A tyrosine on one of the target's helices stands out at this site, among leucines, isoleucines and acidic side chains. The target is a response regulator from Gammaproteobacteria, possibly a single domain of it, and the binder is a 94-residue helical minibinder. All structures and outcomes here come from computation, and none is measured.

Target: MKNILIIEDDSFKADSLEQFLIQYNSKADIKIAGSLAEAINSVNREVFDLILVDMAIPSHPSVAGGGAPTSLLTGGIDVLLELNYLNRKDPCIVVTQYPDIDISGKFYDLKQAKFEFKDQLGCDVIDCIEYKEGESSWQHSLKNILDEL

Starting binder: NEELDALRAIIRSRYFKLPKDFRESFIRDNGLSVSSEEDFKKAFDIFLEILLEELGISFEELMDEVREEIRYDRDDDFEYFARFMERRYRRRRR

Here is the predicted structure of the unmutated complex.
């Protein structure tokens, strides 16, 4: 596991995820995409050994002096659908600050959501973990998932 | 270029976010197999072609419409799009 993409617009969360992954594998080559546009561009250029996907991301990067771009509450699903459309098998883990996920207009808890990505959308998601800033529970969850890869 | 790729992905995602029973009915009505992963994806291309024809617009015009909708973050964009197409498709069935 060397080539990693983190899809996350919150710089503190992205840095926390990156630091954890470097500690897990010091040879990791990590890219961060902070928007749907950047994420789509990244997955079209390159195959990754692991993709960490946040659900809520902006459509585009912020521009100085302009208004904030629209946050897409399920923008991470757009990336998962792109990967499926490209026939990609890159391992994906959803990392979200919310206890449930909206899939096709219905909310599912994280345990159910990983099965619903496949059932509703045809998307393969290894697992969904809840990120809470300032807590270590997401680190233990992520480590357990990565140990099984 | 990145904006266009993102808009294209959003348009594709709107189709796949339609109810599963509608998408499966659409697949069957167009002579495709619901058990075929390739046909599952191909159904979007057919849906898009029908949508553009029904609306009388180009794909670029659809992207412009989606860009404006994203700017306003409308709560029922998904449901509106789904209901419009579902209603028109059902009324045109043989």
């Amino acid at each position: 596991m060397k080539n990693i993409l983190i899809i996350e617009d919150d710089s503190f969360k992205a840095d926390s995820l990156e630091q954890f992954l470097i500690q897990y594998n010091s040879k990791a080559d990590i890219k961060i995409a902070g928007s749907l546009a950047e994420a789509i561009n990244s997955v079209n250029r390159e195959v990754f050994d692991l993709i960490l996907v946040d659900m809520a991301i902006p459509s585009h990067p912020s521009v100085a002096g302009g208004g904030a771009p629209t946050s897409l509450l399920t923008g991470g699903i757009d990336v998962l659908l792109e990967l499926n459309y490209l026939n990609r098998k890159d391992p994906c883990i959803v990392v979200t600050q919310y206890p449930d996920i909206d899939i096709s207009g219905k909310f599912y808890d994280l345990k159910q959501a990983k099965f619903e990505f496949k059932d509703q959308l045809g998307c393969d998601v290894i697992d969904c973990i809840e990120y809470k800033e300032g807590e270590s529970s997401w680190q233990h969850s992520l480590k357990n998932i990565l140990d099984e890869l | 270029n990145e904006e266009l790729d993102a808009l294209r992905a959003i348009i594709r995602s709107r189709y796949f976010k339609l109810p599963k029973d509608f998408r499966e009915s659409f697949i069957r009505d167009n002579g495709l197999s619901v058990s075929s992963e390739e046909d599952f994806k191909k159904a979007f291309d057919i849906f898009l072609e029908i949508l553009l024809e029904e609306l009388g617009i180009s794909f670029e015009e659809l992207m412009d419409e989606v860009r404006e909708e994203i700017r306003y973050d409308r709560d029922d964009d998904f449901e509106y799009f789904a209901r419009f197409m579902e209603r028109r498709y059902r009324r045109r069935r043989r």

Binder helix 1 makes most of the starting contacts, from target N41 at one end to target D78, L81 and that tyrosine, Y85, at the other. Substitutions always refer to the binder. Each candidate is built on and compared with the template, the best design so far.

## Candidate 1: D5E

For this binder, D5E is predicted to help binding. In helix 1, D5 only grazes target I40, whereas E5 rests against target N44 and forms a salt bridge with target R45. The extra methylene probably brings the carboxylate within reach of the arginine. This becomes the template.

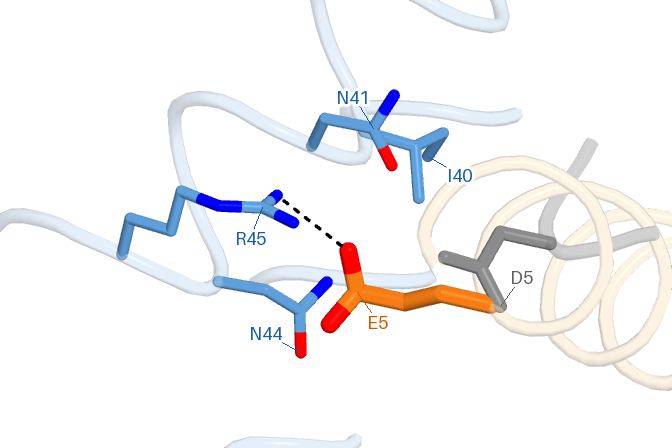
D5E near target I40, N41, N44 and R45, with the old side chain gray, the new one orange and target residues blue. Only one of the repeated predictions is pictured each time, with dashes for its possible hydrogen bonds; the text goes by what most predictions agree on, which may be fewer bonds.

## Candidate 2: E5P/E37R/D77N

In complex with the target, the E5P/E37R/D77N variant is computed to be roughly affinity-neutral. Proline gives up the contacts with target N44 and R45. R37, in helix 3, gains hydrogen bonds to target N84 and N87 but sits near like charges on target K89 and K118. Position 77 has no stable contact either way. The pose shifts, and gains may offset losses. The template stays.

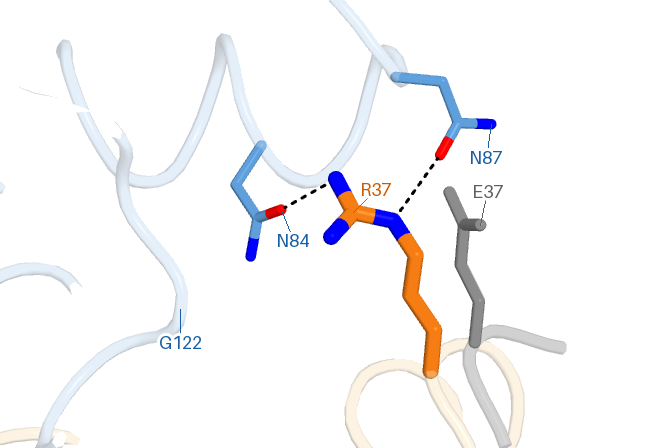
E37R beside target N84, N87 and G122.

## Candidate 3: R74G

Evaluated in the model, R74G hurts binding badly. Loop residue R74 has no lasting target contact, and glycine only brushes target T70 and L72. Nearby, binder I70 loses target H60, and binder D73 loses its hydrogen bond to target T70. Glycine may loosen the loop in this design. It is dropped.

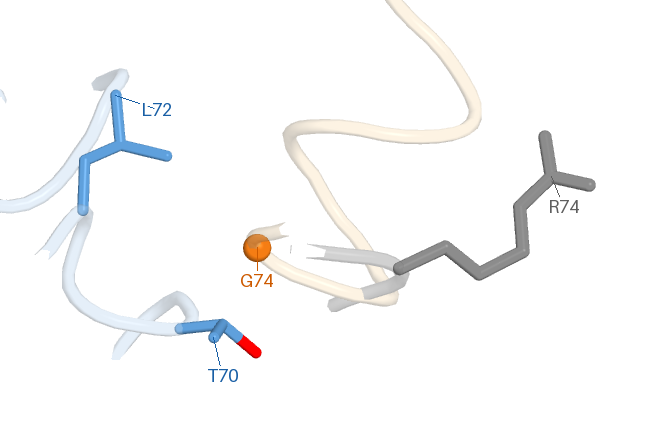
R74G near target T70 and L72, with the old binder laid onto the new pose.

## Candidate 4: F44Y

Note: F44Y is expected to strengthen the complex. Neither ring at this helix 3 position holds a target contact, and binder A9 loses its packing on target E82, so the contacts do not explain the gain. Y44 joins the template.

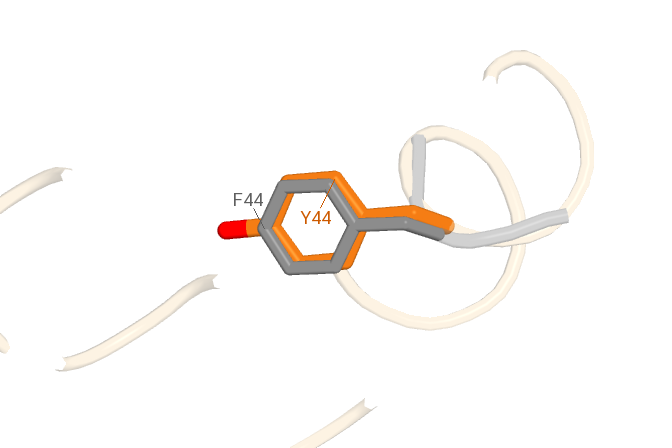
F44Y, with no target residue close enough to draw.

## Candidate 5: R74G

For the binder now carrying Y44, R74G is predicted to be about binding-neutral. Neither residue engages the target, while binder I70 gains a backbone hydrogen bond to target T70. The earlier penalty therefore seems to depend on context, and is no general rule against glycine here. The template keeps R74.

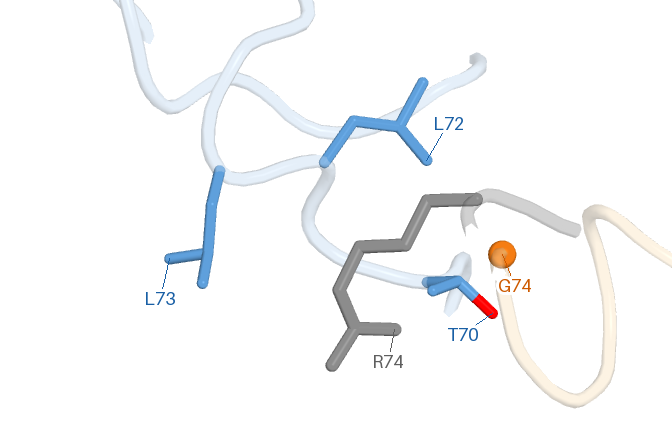
R74G near target T70, L72 and L73.

## Candidate 6: D73R

In the modelled complex, D73R is a strongly affinity-reducing change. Loop residue D73 has no stable contact in this template, and arginine merely skims target P69, T70 and S71. The pose shifts, and binder E2 loses its salt bridge to target R45. The longer, oppositely charged side chain may disturb how the binder sits. It is discarded.

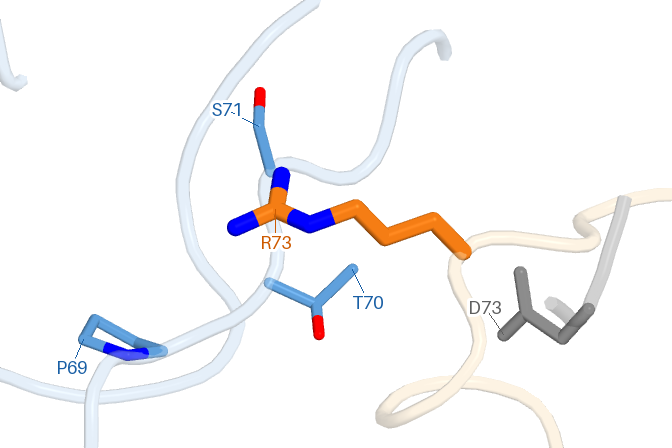
D73R beside target P69, T70 and S71, with the old binder laid onto the new pose.

## Candidate 7: R12E/E37A/Y72K

Computed binding for R12E/E37A/Y72K is far poorer. The variant cannot be placed reliably, so its contacts are unknown. In the template, helix 1 residue R12 pairs with target E82 and lies against target Y85, while binder E37 and Y72 make little or no contact. Putting an acid opposite E82 is a plausible cause, though it is not tested alone. The template stands.

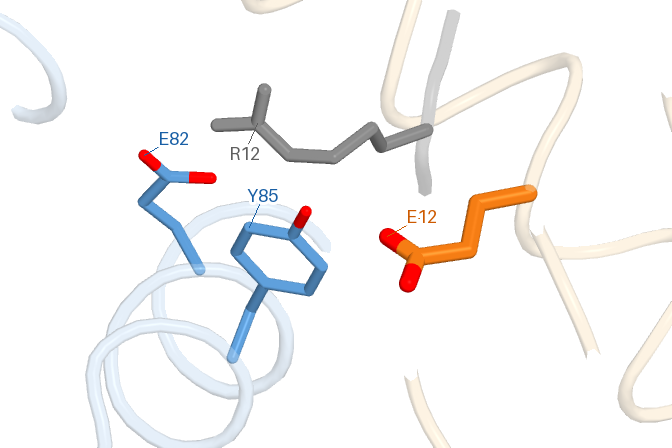
R12E by target E82 and Y85, with the variant laid onto the earlier design's pose.

## Candidate 8: K20R

Note: K20R is expected to weaken the complex greatly. In helix 2, both lysine and arginine hydrogen-bond to the backbone of target D119. Farther away, binder E2 loses target R45 and binder E5 loses target N44. The local contact does not explain so large a drop. K20 stays.

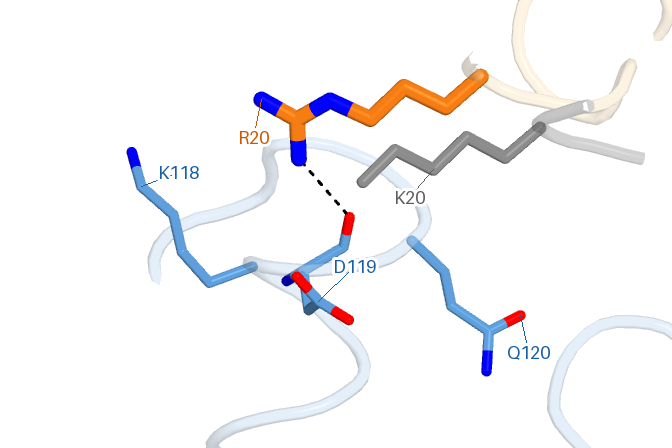
K20R next to target K118, D119 and Q120.

## Candidate 9: E24D/S25D/I70L

For this binder, E24D/S25D/I70L is predicted to help binding. Positions 24 and 25, in helix 2, stay clear of the target. In helix 4, L70 keeps isoleucine's packing on target S59 and adds packing and a backbone hydrogen bond with target T70. Binder E2 trades target R45 for a hydrogen bond to target N41. Leucine's shape may suit this target loop better, but its share cannot be separated. All three carry forward.

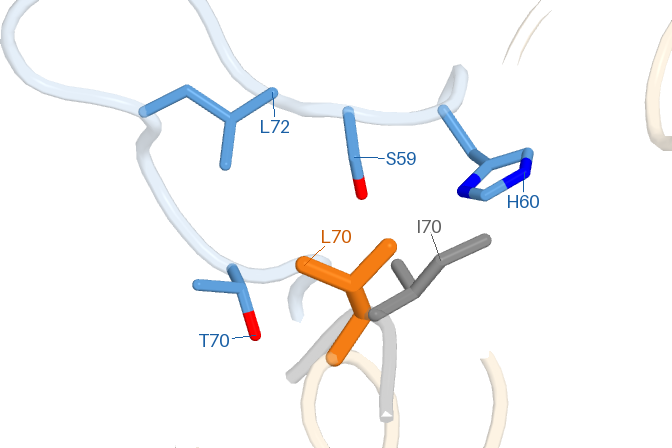
I70L among target S59, H60, T70 and L72.

## Candidate 10: F16M/K17S/K20R

In the modelled complex, the F16M/K17S/K20R variant sharply reduces affinity. In helix 1, M16 retains phenylalanine's packing on target L81 and Y85. S17 loses everything lysine provides: hydrogen bonds to target T74, packing on target I77 and a salt bridge with target D78. R20 loses target D119 and Q120, and the pose shifts. Serine is probably too short, but K20R also fares badly alone, so the cause is unresolved. None is kept.

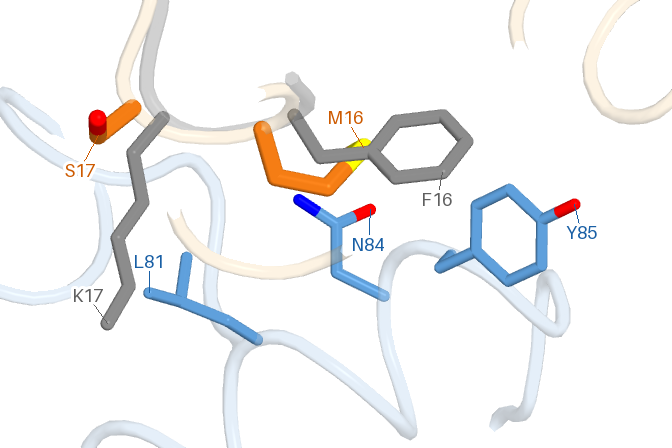
F16M and K17S with target L81, N84 and Y85, the old binder laid onto the new pose.

## Candidate 11: E2M/S13W/D73T

Evaluated computationally, E2M/S13W/D73T hurts binding severely. In helix 1, M2 packs on target A37, E38 and N41, and W13 on target D78, L81 and E82, but the hydrogen bonds to N41 and D78 vanish. Position 73 still only grazes target T70. Binder F16 and K17 lose packing, which suggests that tryptophan crowds its neighbours. The template is unchanged.

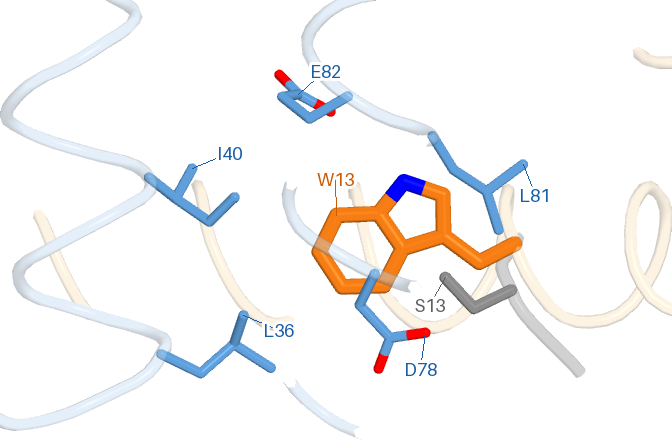
S13W among target L36, I40, D78, L81 and E82.

## Candidate 12: E2Y/E3V/K17H

Note: E2Y/E3V/K17H is expected to weaken the complex substantially. Y2 exchanges the hydrogen bond to target N41 for broader packing, and V3 loses a faint contact with target H60. H17 still touches target I77 but no longer bonds to target T74 or D78. Shorter and mostly uncharged, histidine is probably a poor stand-in for lysine, though all three edits may contribute. They are dropped.

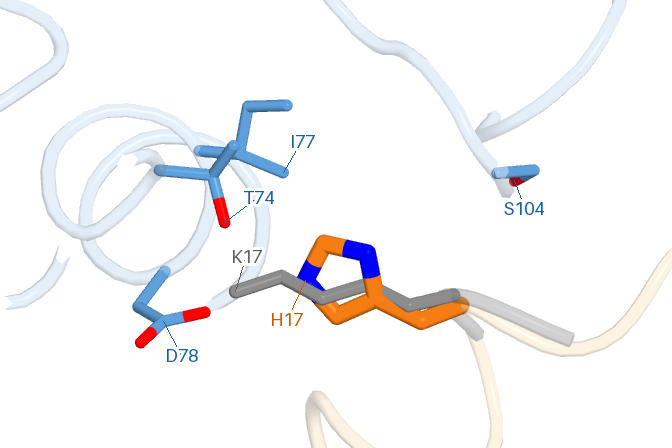
K17H near target T74, I77, D78 and S104.

## Candidate 13: K20R

For the present binder, K20R is predicted to hinder binding strongly. Lysine lies against target D119 and Q120, whereas arginine hydrogen-bonds to the D119 backbone. Binder F16 and K41 both lose hold of target Y85. In two templates, then, arginine costs contacts elsewhere, perhaps because its bulkier tip nudges the binder. K20 remains.

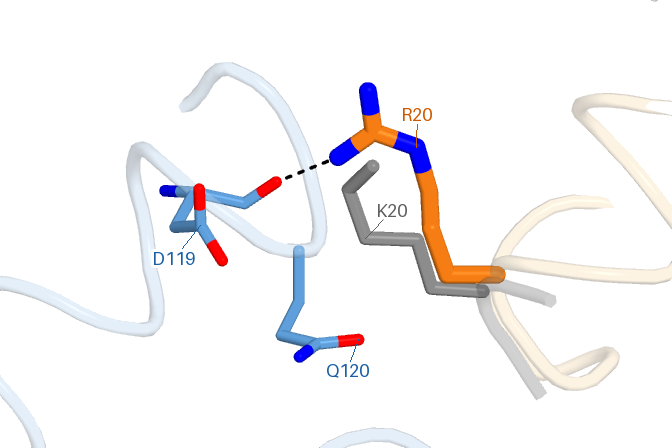
K20R beside target D119 and Q120.

## Candidate 14: A6L/K17R/F40Q

In the modelled complex, A6L/K17R/F40Q is an affinity-enhancing change. In helix 1, A6 touches only target A37, while L6 also reaches target L36 and H60. R17 preserves lysine's contacts with target T74, I77 and D78. Q40, in helix 3, gives up packing on target L121. Better filling of a partly hydrophobic patch by leucine is a plausible explanation, but no variant isolates it. This becomes the template.

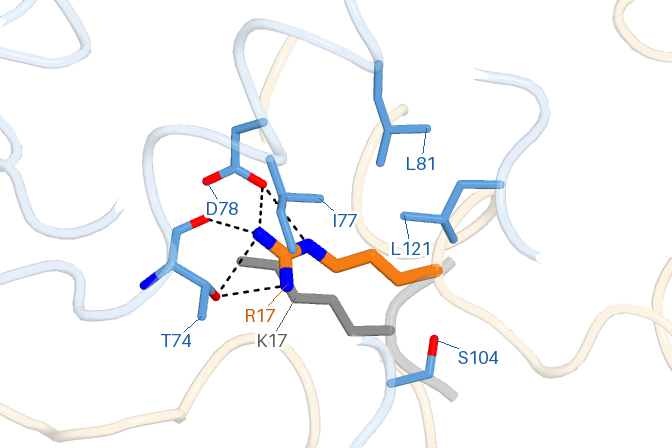
K17R with target T74, I77, D78, L81, S104 and L121.

## Candidate 15: E2Y/L6R/E37L

By computed evaluation, E2Y/L6R/E37L hurts binding. Y2 packs on target N41 and R45. R6 keeps target A37 but loses L36 and H60. L37 settles against target N87, which loses its hydrogen bond from binder K41. A charged side chain probably suits the patch at position 6 less well than leucine, although the other edits may matter too. The template holds.

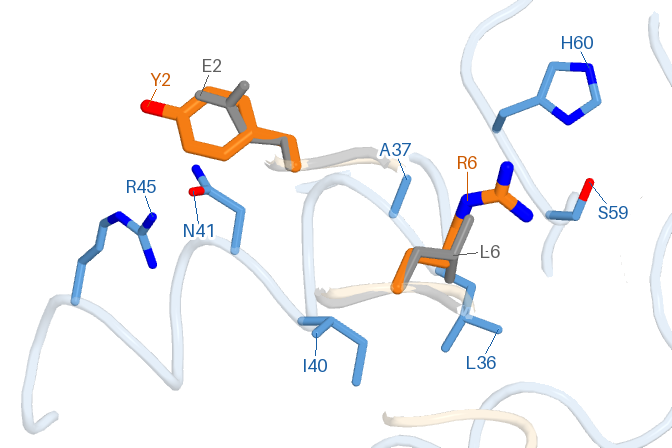
L6R and E2Y near target L36, A37, N41, R45 and H60.

## The resulting design

Candidate 14 is the best overall, with a confidently modelled interface and far better predicted binding than the start. It carries D5E/A6L/K17R/E24D/S25D/F40Q/F44Y/I70L.

Final binder: NEELELLRAIIRSRYFRLPKDFRDDFIRDNGLSVSSEEDQKKAYDIFLEILLEELGISFEELMDEVREELRYDRDDDFEYFARFMERRYRRRRR

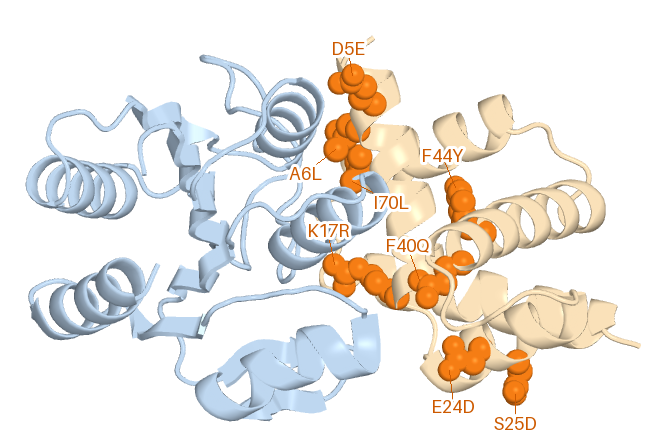
The final complex, with the target pale blue, the binder pale orange and side chains that differ from the start as orange spheres.

## What this target wants

The predictions favor an interface carried by binder helix 1, with charges matched to the target: glutamate at 5 for target R45, arginine at 12 for target E82, and lysine or arginine at 17 for target T74 and D78. Among these, the best design places nonpolar L6 and I10 on target L36, F16 on target L81 and Y85, and a small hydrogen-bonding S13 at target D78. Beyond that helix, binder R23 bonds to the backbone of target Q120, binder K41 holds target Y85 and N87, and binder L70 meets target S59 and T70. Tyrosine is favored over phenylalanine at binder position 44, for no visible reason.

The predictions most clearly disfavor arginine at binder positions 20 and 73, each tested alone. Combined substitutions also argue, less firmly, against an acid at 12, tryptophan at 13, serine or histidine at 17, and arginine at 6.